An arginine sits at the edge of this site, a fixed positive charge beside a surface that is otherwise largely greasy: a phenylalanine from one loop, an isoleucine and a leucine from a helix, and the exposed edge of a strand. The target is a bacterial TonB C-terminal domain-containing protein, and the binder is a nanobody. Every structure and every verdict here is computed, from a model that scores predicted interfaces, and nothing has been measured.

Target sequence: MLRHPDIQYFVLLKRVFKTTFDPIGALRAAFTNNQITRGSVETVLGVTLDAKGNLAELFVFKSSGISEYDQETLRTIRASAPFSTPPQKLLDAEGVIRMSWTFTVYL
Starting nanobody: QVQLQESGGGLVQAGGSLRLSCAASGSISSSARLGWYRQAPGKQRELVAVILFGITDYADSVKGRFTISRDNAKNTVYLQMDSLRPEDTAVYYCNARSISDPVDQYWGQGTQVTVSS

This is the structural model for those sequences.
Amino acid sequence: MLRHPDIQYFVLLKRVFKTTFDPIGALRAAFTNNQITRGSVETVLGVTLDAKGNLAELFVFKSSGISEYDQETLRTIRASAPFSTPPQKLLDAEGVIRMSWTFTVYL
Amino acid sequence: QVQLQESGGGLVQAGGSLRLSCAASGSISSSARLGWYRQAPGKQRELVAVILFGITDYADSVKGRFTISRDNAKNTVYLQMDSLRPEDTAVYYCNARSISDPVDQYWGQGTQVTVSS
């Protein structure tokens, strides 16, 4: 099969986020303080990149309920910037790519 | 690469005790989720005990009778099983899993525990 260029871009981003994301400290603190038990912890971020791969917008769309976990997901995005240049076909009429990224951990 | 090997299973009378061991042949992260599972004939594999961040949790059916522990120096996980019942008869499996990457996990081969009445 020919590789789809748009899929490869998101795979690249996911790889960078996976390498950068370090939630263990936040999860240990929350778990030890009885803020969570077994189950999943999930944050959804809104992420906008400009045509050069610079971070243009970042916000929490859905909080996990655990402030330190949310902050680690935000740190991950910021620490991963600047990103690889997006394929031009992914850019919208304003010249940006708007994404939703979900960070989930199962305990 | 990590390999897990269980030992300590066997035949025991009801009310007796066994201690299962799970030795790891490689480095296991101190933040790994370590657990014991069991599978009785004709049943699905079920979680028995888990230790994560030094905090333990148990299936309701074994609470107060089983204890999971970890010896980091020996790279070994234990399951102390007291007040054994015939319904505890199963193959017991050791599991180590990353909480951030669930495909990063390892299973032992299993050890048979048989509890006679």

Residues are numbered sequentially along each chain. The arginine is target Arg38, and in the starting model the nanobody's Asp57, in CDR2, forms a salt bridge with it. Nearby in CDR2, Leu52, Phe53 and Ile55 cover target Phe31, with Phe53 reaching Ile24, Leu27 and Arg28 on the helix. From CDR3, Ile99 rests on target Ile24 and Val105, while Asp101 pairs with Lys18. The starting nanobody is the first parent.

The first variant carries Arg97Phe, in CDR3, and is predicted to weaken binding. The parent's Arg97 only grazes target Tyr106 and Leu107. With Phe97 the model settles on no reliable placement, so there are no new contacts to read. Loss of the positive charge may matter, but such slight contacts do not explain the result. The parent stays.

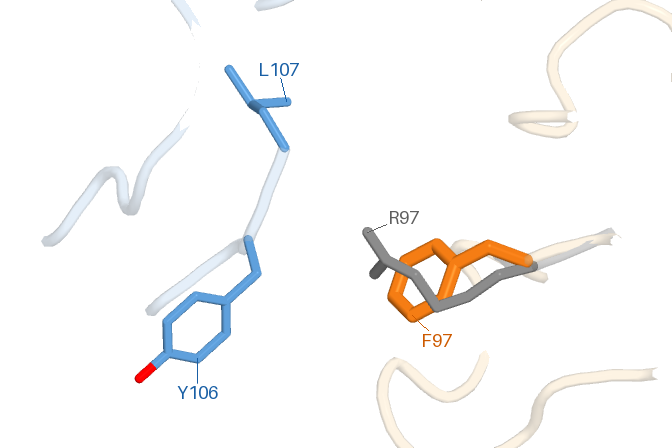
Arg97Phe, with the old side chain in gray, the new one in orange and target Tyr106 and Leu107 in blue. Throughout, dashed lines are the polar contacts of just the one model drawn; the discussion ignores those that don't recur across predictions.

Next come two replacements together, Leu52Val in CDR2 and Asp101Glu in CDR3. This pair is a poorer predicted binder than the parent. Leu52 covers target Phe31 and Leu107, and Asp101 holds its salt bridge to Lys18. Glutamate keeps the charge and valine is smaller than leucine, so lost greasy surface is a possible cause, but the pair does not separate the two. The variant's pose is too uncertain to interpret, and the parent is kept.

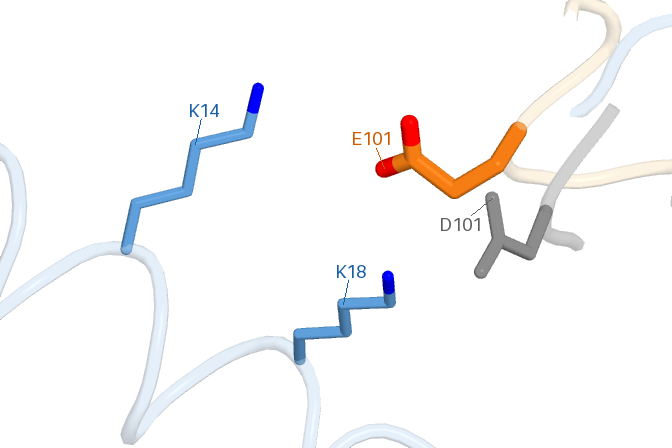
Asp101Glu beside target Lys14 and Lys18.

Ser31Leu in CDR1 is then combined with Arg97Leu in CDR3, and the variant is expected to be a weaker binder. In the parent, Ser31 lies against target Ile24 and Arg97 lightly touches Tyr106 and Leu107. Both new side chains are greasy, which ought to suit those neighbors, so the contacts offer no clear reason. No dependable pose emerges, and the parent remains in place.

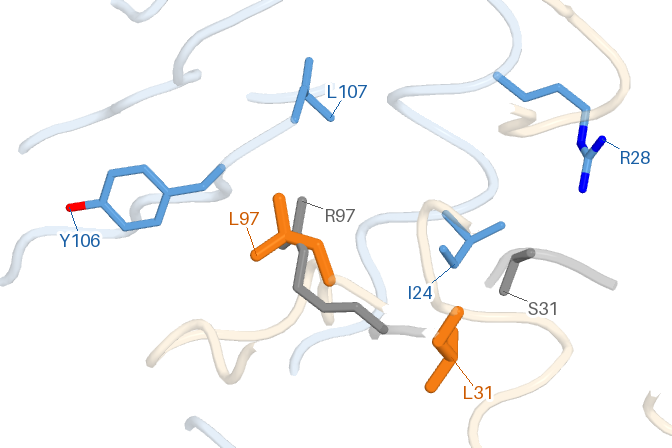
Ser31Leu and Arg97Leu, with target Ile24, Arg28, Tyr106 and Leu107.

Phe53Gln and Ile55Asp, both in CDR2, are predicted to destabilize the complex. Phe53 spreads over target Ile24, Leu27, Arg28 and Phe31, and Ile55 also covers Phe31. The likely reason is polarity: an amide and a negative charge replace two greasy side chains facing a mostly greasy surface. The model cannot place this variant with confidence, nor can the pair say which replacement costs more. The parent is unchanged.

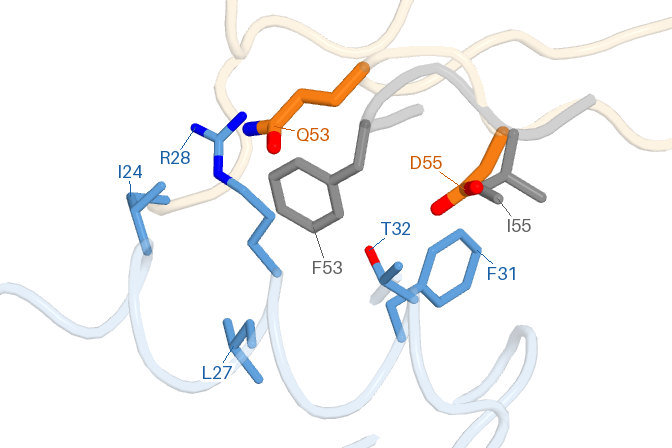
Phe53Gln and Ile55Asp near target Ile24, Leu27, Arg28, Phe31 and Thr32.

Ser31Asn in CDR1 and Asp57Gln in CDR2 leave predicted binding about where it was. Asn31 still rests on target Ile24. Gln57 gives up the salt bridge with Arg38, but its side chain hydrogen-bonds to the backbone of Asn34 and Ile36 and lies against Ile36. The whole pose shifts: the backbone of Phe53 gains a hydrogen bond to Arg28, while contacts from Phe53 to Phe31, Ile99 to Ile24 and Asp101 to Lys18 disappear. New polar bonds may offset the lost charge pairing. With no gain, the variant is not carried forward.

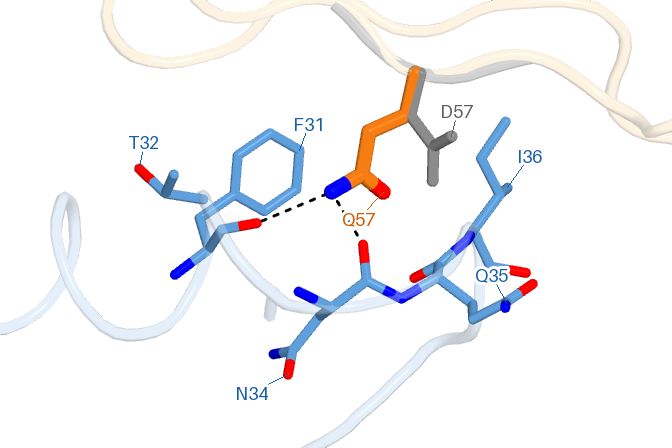
Asp57Gln, with target Phe31, Thr32, Asn34, Gln35 and Ile36.

The next variant places two tyrosines, Leu52Tyr in CDR2 and Ile99Tyr in CDR3, and is a poorer predicted binder. The parent's Leu52 covers target Phe31 and Leu107, and its Ile99 covers Ile24 and Val105. Tyrosine is bulkier and carries a hydroxyl, so one or both may fit badly where a compact aliphatic side chain sits. Without a trustworthy pose that stays a guess, and the parent holds.

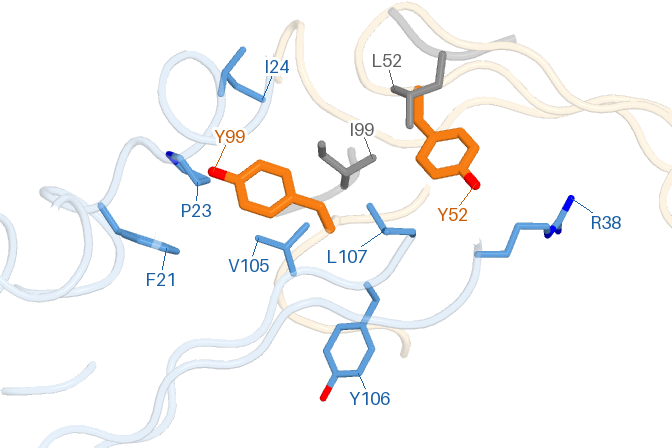
Leu52Tyr and Ile99Tyr around target Phe21, Pro23, Ile24, Arg38, Val105, Tyr106 and Leu107.

Phe53Leu in CDR2 and Ile99Leu in CDR3 together are predicted to weaken binding. Phe53 loses its aromatic ring, and with it some of the area that meets target Ile24, Leu27, Arg28 and Phe31. Ile99, against Ile24 and Val105, changes only in shape. Both sites stay greasy, so the chemistry alone does not account for the drop, and the modelled pose is not firm enough to help. The parent carries on.

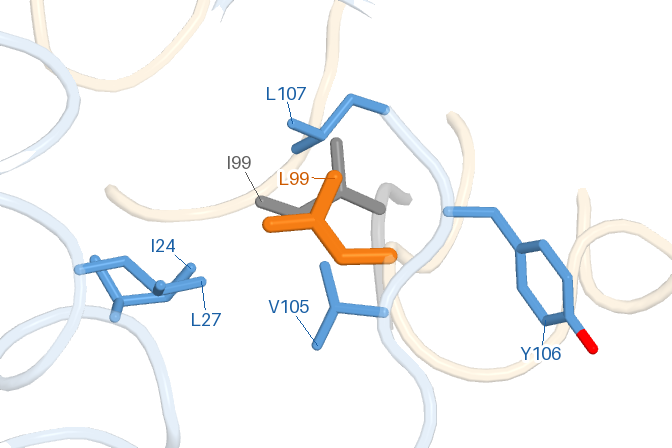
Ile99Leu, with target Ile24, Leu27, Val105, Tyr106 and Leu107.

Leu52Val now appears alone, and it too is expected to be a weaker binder. This isolates the CDR2 position: trimming Leu52, which covers target Phe31 and Leu107, is enough by itself to lower the prediction. Valine is just as greasy but smaller, so reduced reach is the probable reason. Again no reliable pose forms, and the parent is retained.

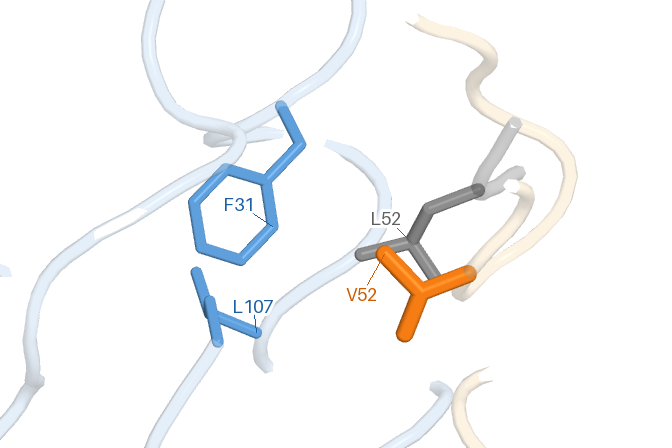
Leu52Val beside target Phe31 and Leu107.

Phe53Ile, a single replacement in CDR2, is predicted to strengthen binding, and it becomes the new parent. Ile53 still covers target Ile24, Arg28 and Phe31 but drops Leu27, and Asp101 loses its packing against Lys18. The contact list therefore shrinks while the prediction improves, and the contacts do not explain why. They show only that a smaller, branched aliphatic side chain can keep most of what the ring touched.

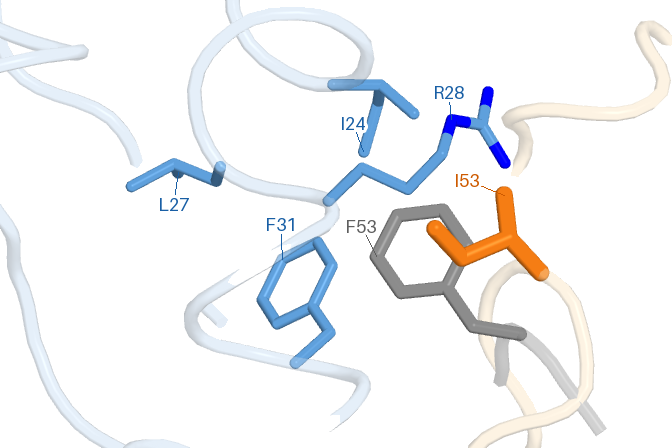
Phe53Ile over target Ile24, Leu27, Arg28 and Phe31.

On that parent, Ser30Asp in CDR1 and Ser100Phe in CDR3 are together predicted to stabilize the complex by a large margin, and both are carried forward. Residue 30 has no steady contact before or after. Ser100 merely brushes target Pro23, Thr104 and Val105, whereas Phe100 covers Phe21, Pro23 and Val105. The side chain of Arg97 also gains a hydrogen bond to the backbone of Leu107. The large aromatic surface at 100 is the likelier source of the gain, though no variant tests the two apart.

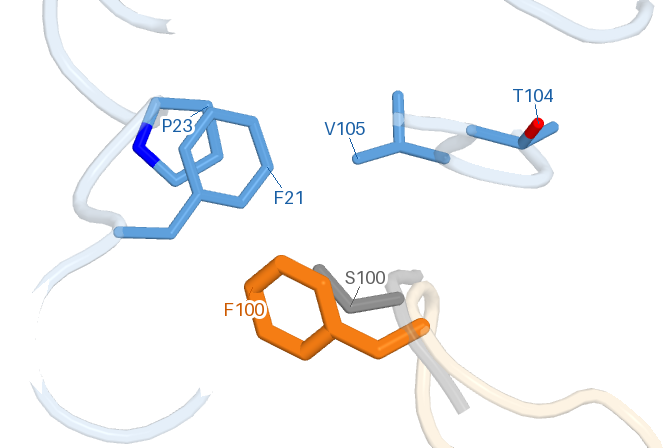
Ser100Phe, with target Phe21, Pro23, Thr104 and Val105.

Ala32Tyr in CDR1 and Ile55Leu in CDR2 make a better predicted binder, and this variant is the next parent. Tyr32 has no steady target contact. Leu55 keeps Phe31 and adds Asn34. Around it, Leu47 comes to rest on Arg38, Leu52 on Ile36, and the backbone of Thr56 bonds to that of Asn34. In exchange, Ile53 leaves Phe31, and hydrogen bonds from Tyr58 to Arg38 and from Arg97 to Leu107 are lost. Closer CDR2 packing may be the reason, but the credit belongs to the pair.

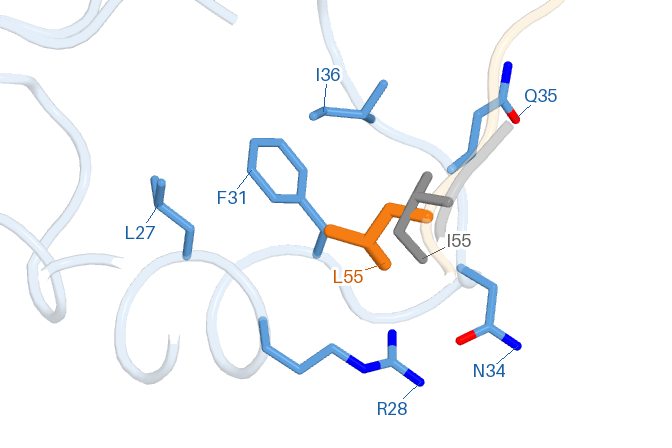
Ile55Leu, with target Leu27, Arg28, Phe31, Asn34, Gln35 and Ile36.

Ile99Asn and Phe100Leu, neighbors in CDR3, are predicted to weaken binding severely. In the parent, Ile99 covers target Val105 and shares a backbone-to-backbone hydrogen bond with Tyr106, while Phe100 covers Phe21, Pro23 and Val105. The variant puts a polar amide at one site and removes an aromatic ring at the other, and either could hurt a greasy contact. The model finds no convincing pose, and the parent stands.

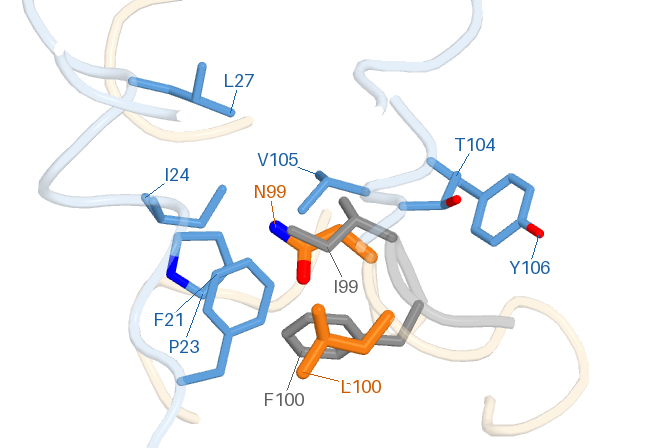
Ile99Asn and Phe100Leu near target Phe21, Pro23, Ile24, Leu27, Thr104, Val105 and Tyr106.

Ile53Ala and Leu55Val, both in CDR2, give a poorer predicted binder. Ile53 had covered target Ile24 and Arg28; Ala53 keeps only a hydrogen bond from its backbone to Arg28. Val55 holds Phe31 but loses Asn34. Leu52 also leaves Ile36, and Thr56 loses its backbone bonds to Asn34 and Ile36, though Arg97 regains its bond to the backbone of Leu107. Two smaller side chains probably cover too little surface. The parent is not replaced.

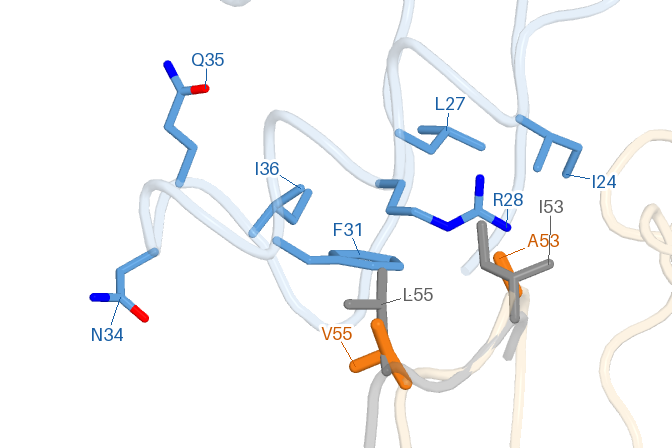
Ile53Ala and Leu55Val, with target Ile24, Leu27, Arg28, Phe31, Asn34, Gln35 and Ile36.

Asp57Pro in CDR2 is predicted to destabilize the complex strongly. Asp57 makes a salt bridge with target Arg38 and a hydrogen bond to Gln35; Pro57 touches nothing steadily. Leu47 leaves Arg38, and Leu55 and Thr56 lose Asn34. Small gains, Ile53 on Leu27 and Arg97 to the backbone of Leu107, do not compensate. Proline's side chain has neither charge nor hydrogen-bonding groups, unlike the glutamine tried here earlier, which is the likely difference. The parent continues.

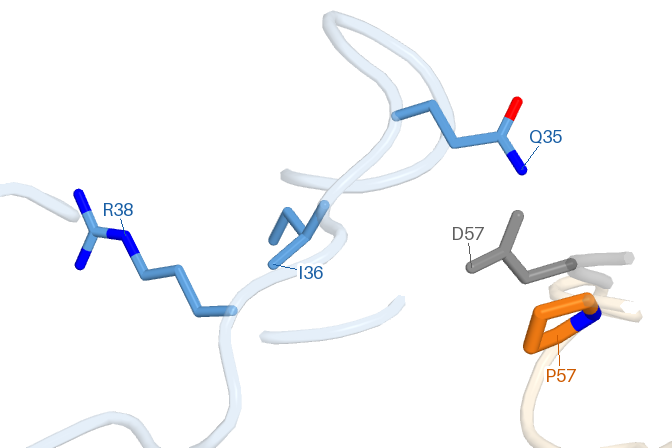
Asp57Pro, with target Gln35, Ile36 and Arg38.

Thr56Ser, also in CDR2, is predicted to bind about as well as the parent. Residue 56 meets the target through backbone-to-backbone hydrogen bonds with Asn34 and Ile36, and the model keeps both. The side chain loses only a methyl group, which probably matters little when the backbone does the work. The parent is kept.

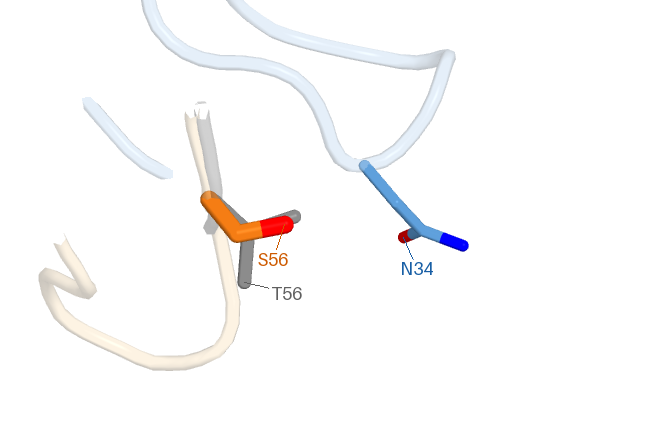
Thr56Ser beside target Asn34.

Leu52Arg in CDR2 is expected to be a weaker binder. Leu52 rests on target Ile36, while Arg52 brings a second positive charge close to Arg38, and repulsion is the plain inference. Leu47 loses Arg38, and Leu55 and Thr56 lose Asn34; Ile53 gains Leu107. The parent is unchanged.

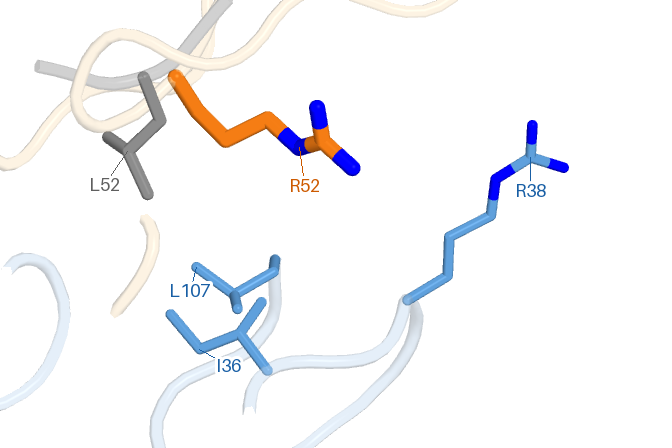
Leu52Arg, with target Ile36, Arg38 and Leu107.

The best design overall is therefore the parent that came out of Ala32Tyr and Ile55Leu. It differs from the starting nanobody by Ser30Asp, Ala32Tyr, Phe53Ile, Ile55Leu and Ser100Phe, and is predicted to bind far more strongly.

Final nanobody: QVQLQESGGGLVQAGGSLRLSCAASGSISDSYRLGWYRQAPGKQRELVAVILIGLTDYADSVKGRFTISRDNAKNTVYLQMDSLRPEDTAVYYCNARSIFDPVDQYWGQGTQVTVSS

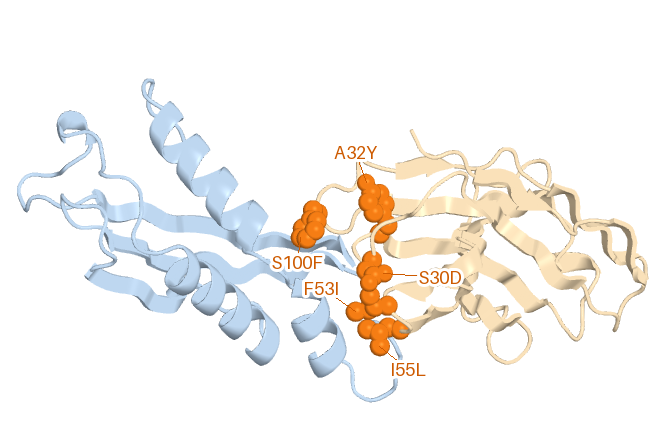
The whole modelled complex, target in pale blue and nanobody in pale orange, with the side chains that differ from the start as orange spheres.

For this target, the predictions favor a binder that answers Arg38 and covers the greasy surface beside it. At position 57, aspartate does the first job; glutamine held level in the starting background, and proline is the one to avoid. At 52, leucine is favored: valine and arginine each do worse alone. At 53, isoleucine beats phenylalanine, while alanine, leucine and glutamine appear only in weaker pairs. Leucine at 55 and phenylalanine at 100 suit Phe31 and the Phe21, Pro23 and Val105 patch, though each arrived with a partner that may share the credit. Isoleucine at 99 is best left alone, with the caution that asparagine, leucine and tyrosine were all tried only in pairs. Arginine at 97 is worth keeping, since phenylalanine alone lowers the prediction. Position 56 works through its backbone, so threonine and serine serve equally. Above all, avoid polar or undersized side chains over the greasy surface, and extra positive charge near Arg38.